# Fitting a minibinder to a rhodanese-like protein

We begin with a helical minibinder of 76 residues, resting its second and third helices against a rhodanese-like domain-containing protein from Acidipropionibacterium acidipropionici. Every structure and effect here is predicted, and none rests on a binding measurement.

The target: METPVVEVSIDDLASERSGEGAPVVLDVREDWERGIVSIPDDRWVPLGRIREGGWSAVADAVADPAGNAPAEVVVYCKAGVRSAEAVRLLSAGAPAGTRLRSLAGGVLAVPGAPRY

The starting binder: SSAEEVERAKAEFKAIRRKYPDPEDPAAQKAMKDLVARVKAMNLSDEDKMEILMMPLDDYGDAFEEMVERRKRANQ

The predicted pose of the binder on its target:
């Protein structure tokens, strides 16, 4: 039985980002999607690489300045479907101290997203 | 009309996906990036631009719009 993917709301993510222990935010969308709208100060590894390499594909991108795995990673995509898959894929290889969550509703949930 | 422009732009995204079925193909990514830039430059409302740019493409796992469409058919 698959473990359910834990989600975080955009409001809770915003609160967590302003405090101690802010999560690393990871975008798993494609390169071309980055130019439409992105969460500021995120990291980026497209889902295809995660399907191929699991945790190894993201380890360097999410590491803290000392090279250690972060305590918290929030994964996002456009609407939340791809990021839920990414969390499932990453959970097998992630360090025991790293909690993985998916952003509920993806980047579409971000209020005040830039318009064109 | 702006509705016709919106539908033509959506059709261009779908045409790129048909032409380049591997989303990691550099040619696919360049074609998509070029189309995003063109849509941003179109004389359309922000709402219309976002409708085009955030259209679901099932190949990227954004199945929400497809699920809504299936529910509409099931309720008709």
């Amino acid at each position: 039985m698959e473990t359910p993917v834990v989600e975080v709301s955009i409001d809770d993510l915003a609160s967590e980002r302003s405090g101690e222990g802010a999560p690393v935010v990871l975008d798993v969308r494609e390169d071309w999607e980055r130019g439409i709208v992105s969460i500021p100060d995120d990291r980026w590894v497209p889902l295809g690489r995660i399907r191929e390499g699991g945790w190894s594909a993201v380890a360097d991108a999410v590491a803290d300045p000392a090279g250690n795995a972060p305590a918290e990673v929030v994964v996002y995509c456009k609407a939340g479907v791809r990021s839920a898959e990414a969390v499932r894929l990453l959970s097998a290889g992630a360090p025991a101290g790293t909690r993985l969550r998916s952003l509920a509703g993806g980047v579409l949930a971000v209020p005040g997203a830039p318009r064109y | 009309s702006s509705a016709e422009e919106v539908e033509r732009a959506k059709a261009e995204f779908k045409a790129i996906r048909r032409k380049y079925p591997d989303p990691e193909d550099p040619a696919a990514q360049k074609a998509m990036k070029d189309l995003v830039a063109r849509v941003k430059a179109m004389n359309l409302s922000d709402e219309d631009k976002m409708e085009i740019l955030m259209m679901p493409l099932d190949d990227y796992g954004d199945a929400f719009e497809e699920m809504v469409e299936r529910r509409k058919r099931a309720n008709q």

Binder F13, M32, V36 and L57 gather around target W32, while binder V36, M50, L53 and M54 cover target I36. Polar links accompany this hydrophobic patch: binder Q29 hydrogen-bonds to target E30, binder K33 forms a salt bridge with target D31, and binder K40 hydrogen-bonds to the backbone of target G35.

Each round makes replacements in the best binder so far, which we call the parent sequence.

## M to Y at position 54, Y to I at position 60

This pair is predicted to weaken binding greatly. In the parent, M54 lies against target I36, K78 and L108, and binder Y60 meets target E30. The variant cannot be placed reliably. A rigid ring may fit poorly where methionine bends, though either replacement could be responsible.

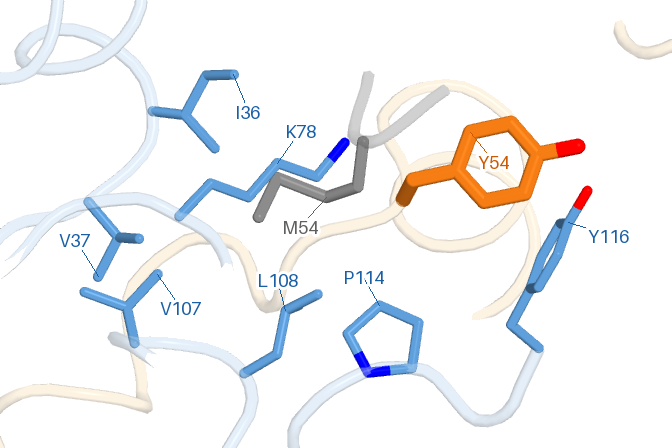
M to Y at position 54, with the old side chain gray, the new one orange, and target residues including I36, K78 and L108 blue. Here and below, any dashes link polar atoms that lie close in one sampled model; the text goes by what most predictions agree on, which may be fewer bonds.

## M to E at position 54, G to D at position 61

Again the prediction is strongly deleterious, with no dependable docking. Binder G61 has no lasting target contact, so suspicion falls on putting a charge beside target I36 and L108, although the pair leaves that unproven.

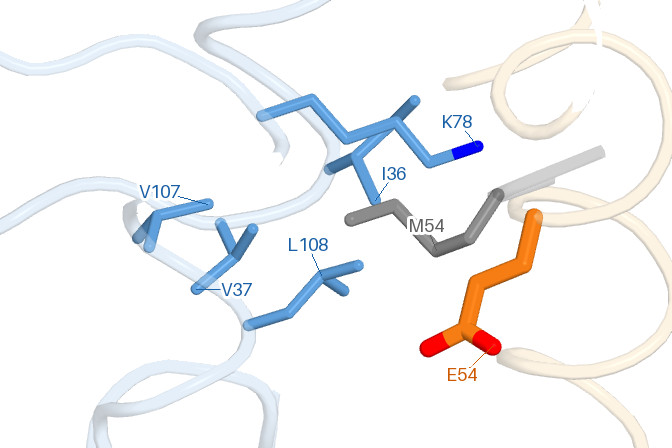
M to E at position 54, near target I36, K78 and L108.

## M to Q at position 32, A to S at position 63

Predicted binding falls sharply. Binder M32 leans on target W32, while binder A63 makes no regular contact. The variant's placement is uncertain; perhaps a polar amide is a poor partner for the tryptophan ring.

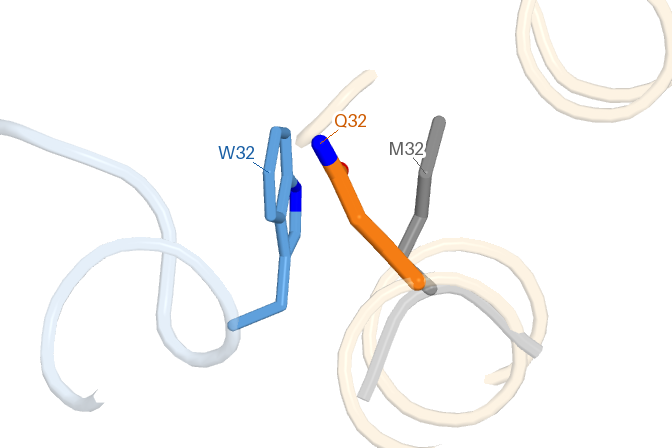
M to Q at position 32, overlaid on the parent's pose beside target W32.

## D to H at position 46, L to E at position 53

These replacements are predicted to be highly deleterious. Binder D46 holds no target residue, but L53 covers target I36. No convincing complex emerges, plausibly because burying glutamate against isoleucine strips away its water without offering a countercharge.

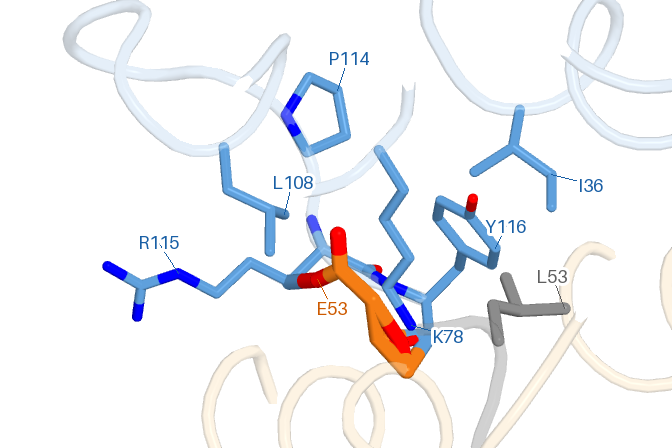
L to E at position 53, near target I36, L108 and Y116.

## K to R at position 40, L to M at position 53

Binding is predicted to become much weaker. The parent uses these positions to hold the backbone of target G35 and the side chain of target I36, and the variant finds no clear seat. Charge and hydrophobicity are preserved, so shape may matter here.

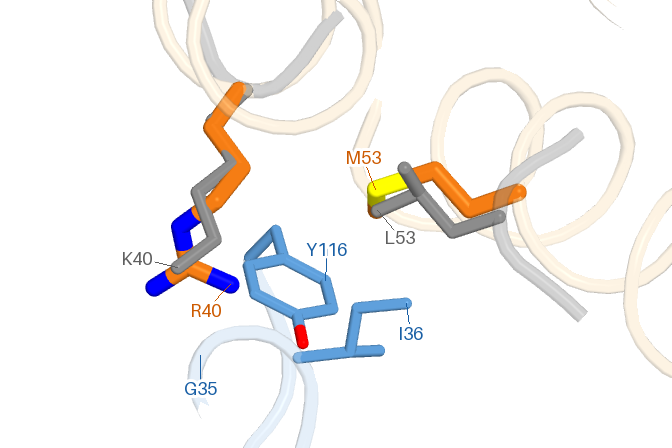
K to R at position 40 and L to M at position 53, overlaid on the parent's pose near target G35 and I36.

## L to P at position 57, D to E at position 62

This round is predicted to weaken binding. Where leucine rests on target W32, proline only grazes target W32 and K78, and binder Q29 loses its hydrogen bond to target E30. Neither acid at position 62 makes steady contact, suggesting that proline's short, constrained ring is the problem.

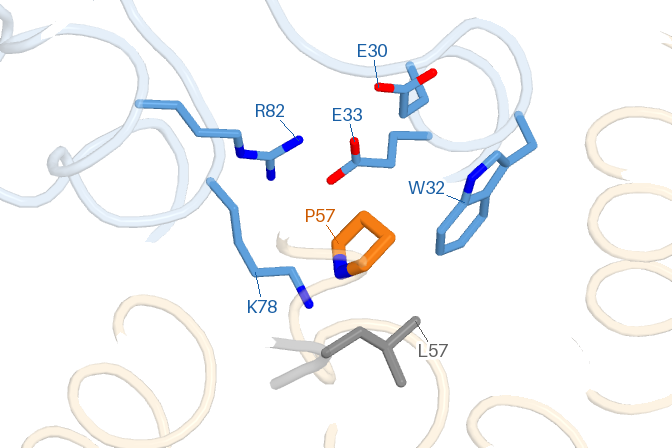
L to P at position 57, near target W32 and K78.

## D to S at position 25, Q to N at position 29

The prediction is beneficial, and this becomes the parent sequence. Binder N29 keeps the hydrogen bond to target E30 and adds one to the backbone of target D31. The shorter amide may fit better, though loop position 25 could contribute despite making no lasting contact before or after.

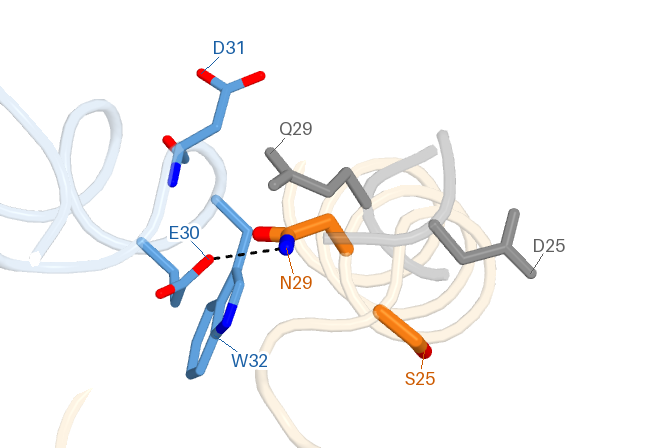
Q to N at position 29 and D to S at position 25, with target E30, D31 and W32.

## M to D at position 32, M to Y at position 50

We see a large predicted weakening. Binder M32 touches target W32, while binder M50 now just brushes target I36, P114 and Y116. The variant has no trustworthy placement. Charge against the tryptophan is a likely cause, with tyrosine's bulk another possibility.

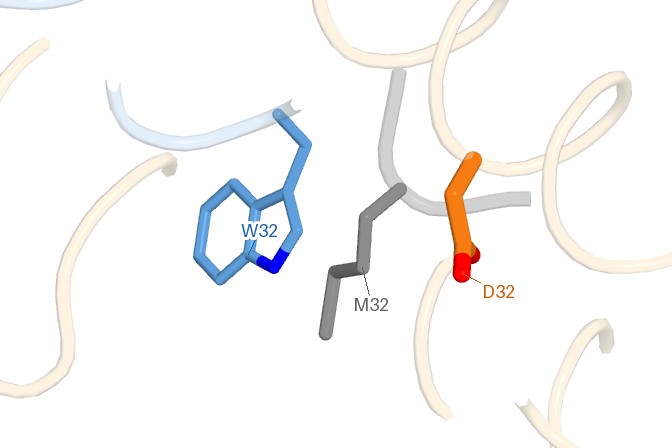
M to D at position 32, overlaid on the parent's pose beside target W32.

## N to H at position 29, K to L at position 33

Together these are predicted to be severely deleterious. The parent's N29 and K33 engage the acidic edge at target E30 and D31. Leucine cannot keep lysine's salt bridge, which may help explain why the docking becomes uncertain.

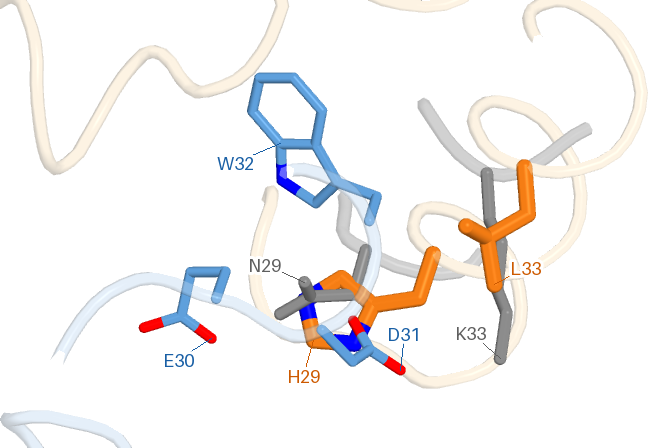
N to H at position 29 and K to L at position 33, near target E30, D31 and W32.

## L to S at position 53

Serine alone is predicted to weaken binding drastically, leaving no reliable arrangement. This isolates binder L53 as important. Presumably a small hydroxyl side chain cannot cover target I36 as leucine does.

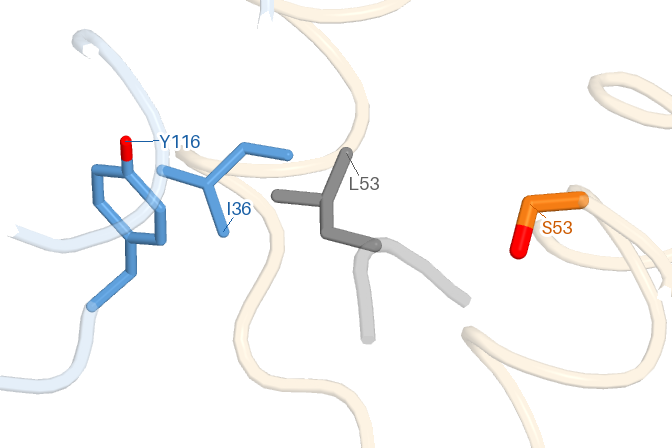
L to S at position 53, overlaid on the parent's pose near target I36 and Y116.

## V to T at position 36, K to E at position 40

Predicted binding is far weaker, and the complex is poorly defined. Threonine adds polarity where valine touches target W32 and I36, and glutamate cannot donate lysine's hydrogen bond to the backbone of target G35. Either could account for the loss.

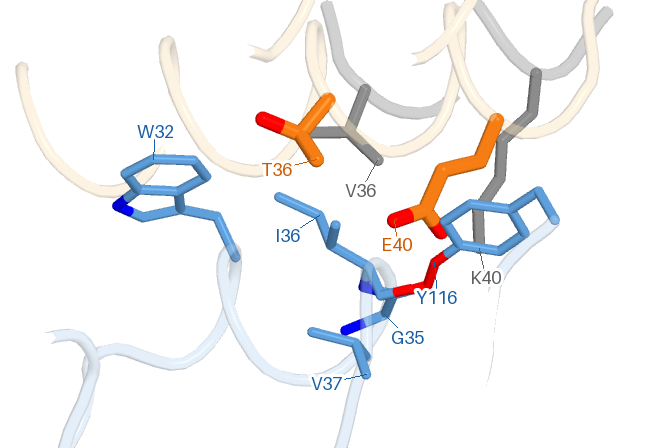
V to T at position 36 and K to E at position 40, overlaid on the parent's pose near target W32, G35 and I36.

## D to V at position 58, K to R at position 72

This pair is predicted to strengthen binding, and we carry both forward. Neither old residue engages the target consistently. Now binder V58 meets target Y116 and makes a backbone hydrogen bond with target K78. Binder R72 forms salt bridges with target E2 and E85, despite the nearby positive charge of target R88.

The binder also shifts: its P56 gains target W32 and its L57 gains target I36, while its M54 leaves target I36 and L108, and its N29 releases target D31. The benefit may come from this whole rearrangement.

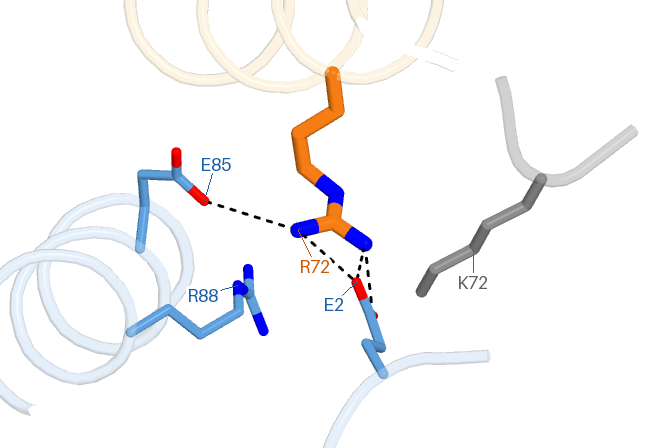
K to R at position 72, with the old binder overlaid on the new pose near target E2, E85 and R88.

## E to D at position 65

The replacement is predicted to be neutral, so the parent stays. Both acids touch target V81, but the shorter one loses the salt bridge to target K78, apparently at little cost.

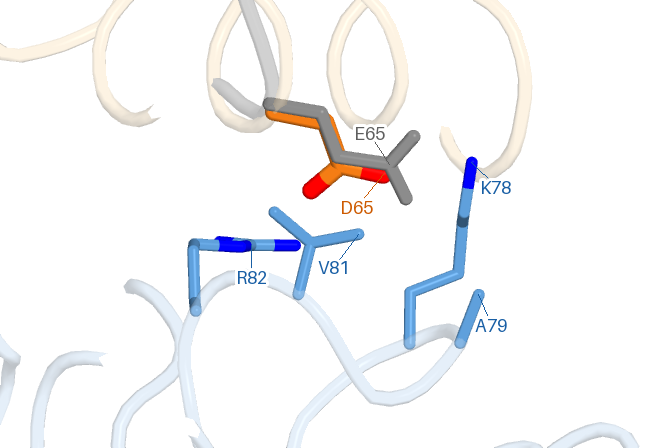
E to D at position 65, near target K78, V81 and R82.

## N to R at position 29

Predicted binding hardly changes, and we keep asparagine. Arginine stays against target E30, exchanging a hydrogen bond for a salt bridge that seems to be worth about as much.

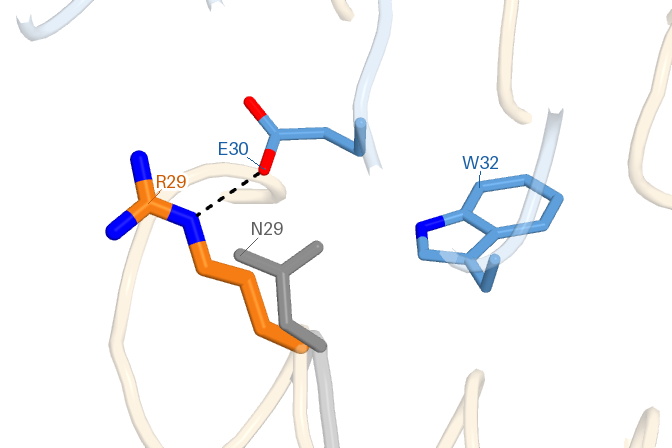
N to R at position 29, near target E30 and W32.

## M to L at position 32

Leucine is predicted to be beneficial and joins the parent sequence. Both side chains contact target W32, but leucine has less flexibility to lose on binding. Binder V36 slips off that ring, while a like-charge approach between binder E24 and target E30 disappears, which may also help.

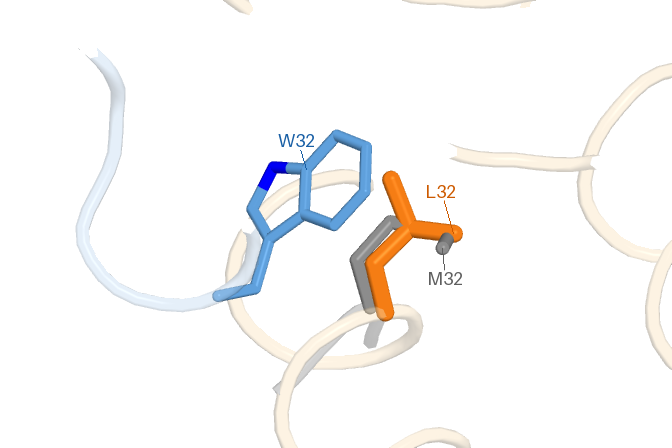
M to L at position 32, beside target W32.

## L to K at position 32

Lysine is predicted to weaken binding markedly. It still reaches target W32, but its charge probably suits this hydrophobic spot poorly. Farther away, the parent's salt bridges from D62 and E65 to target K78 vanish.

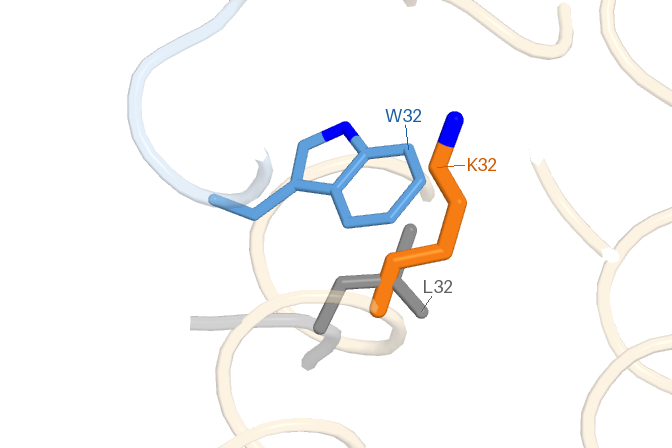
L to K at position 32, beside target W32.

## F to L at position 64, E to D at position 65

The combination is predicted to strengthen binding and becomes our parent. Binder L64 keeps phenylalanine's contact with target R82 but leaves target E30. Binder D65 retains target V81 and the salt bridge to target K78, adding another to target R82. Binder N29 switches its hydrogen bond from target E30 to W32.

Aspartate alone is predicted to be neutral in an earlier parent, so leucine may give it room, but we never see that replacement separately.

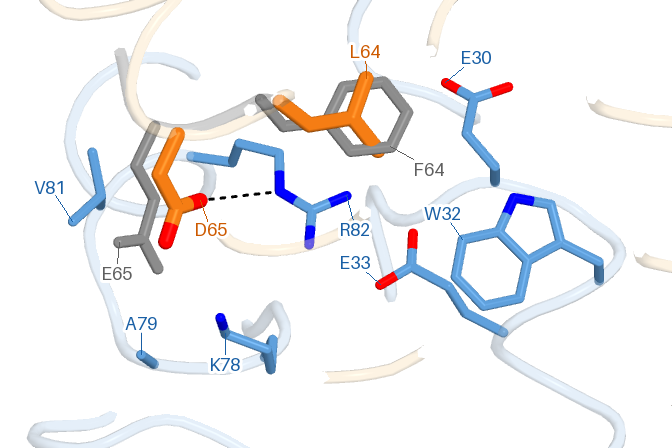
F to L at position 64 and E to D at position 65, near target E30, K78, V81 and R82.

## L to M at position 32

Restoring methionine is predicted to be deleterious, so leucine stays. Contact with target W32 persists, but binder M50 loses target I36, binder L57 loses target K78, and binder N29 returns to target E30. Leucine may therefore help seat the wider interface.

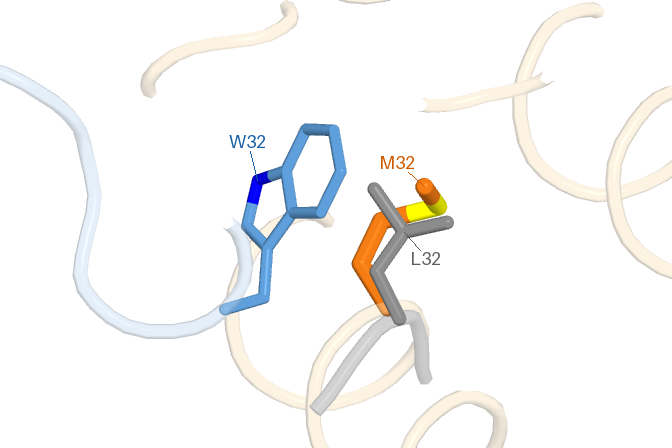
L to M at position 32, beside target W32.

## The resulting binder and what the target wants

The best design carries S25, N29, L32, V58, L64, D65 and R72, and is predicted to bind far more strongly than the start, with a confidently modelled interface.

Its sequence: SSAEEVERAKAEFKAIRRKYPDPESPAANKALKDLVARVKAMNLSDEDKMEILMMPLVDYGDALDEMVERRRRANQ

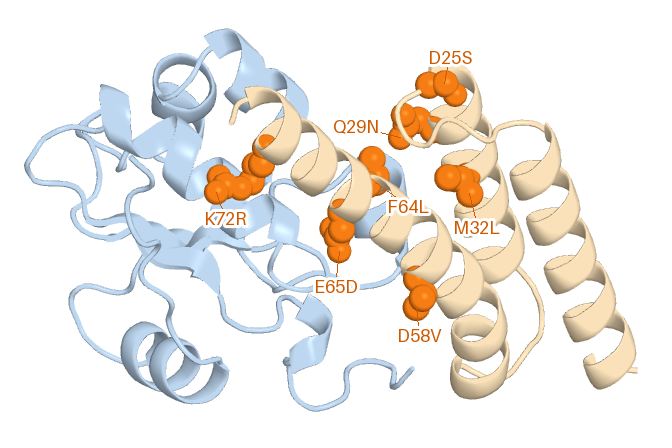
The final complex, with the target pale blue, the binder pale orange, and side chains that differ from the start as orange spheres.

The predictions favor a hydrophobic center: binder L32, P56 and Y60 around target W32, binder V36, M50, L53 and L57 over target I36, and binder M54 and V58 against target Y116. Leucine is the best residue tried at positions 32 and 53.

Around that center, they favor matched polar partners: binder K33 for target D31, binder K40 for the backbone of target G35, binder D62 and D65 for the basic patch at target K78 and R82, and binder R72 for target E2 and E85. Binder position 29 accepts asparagine or arginine.

They argue against charged or small polar residues in the center and, less conclusively because those replacements come in pairs, against proline at position 57 or giving up binder K33, K40 or M54.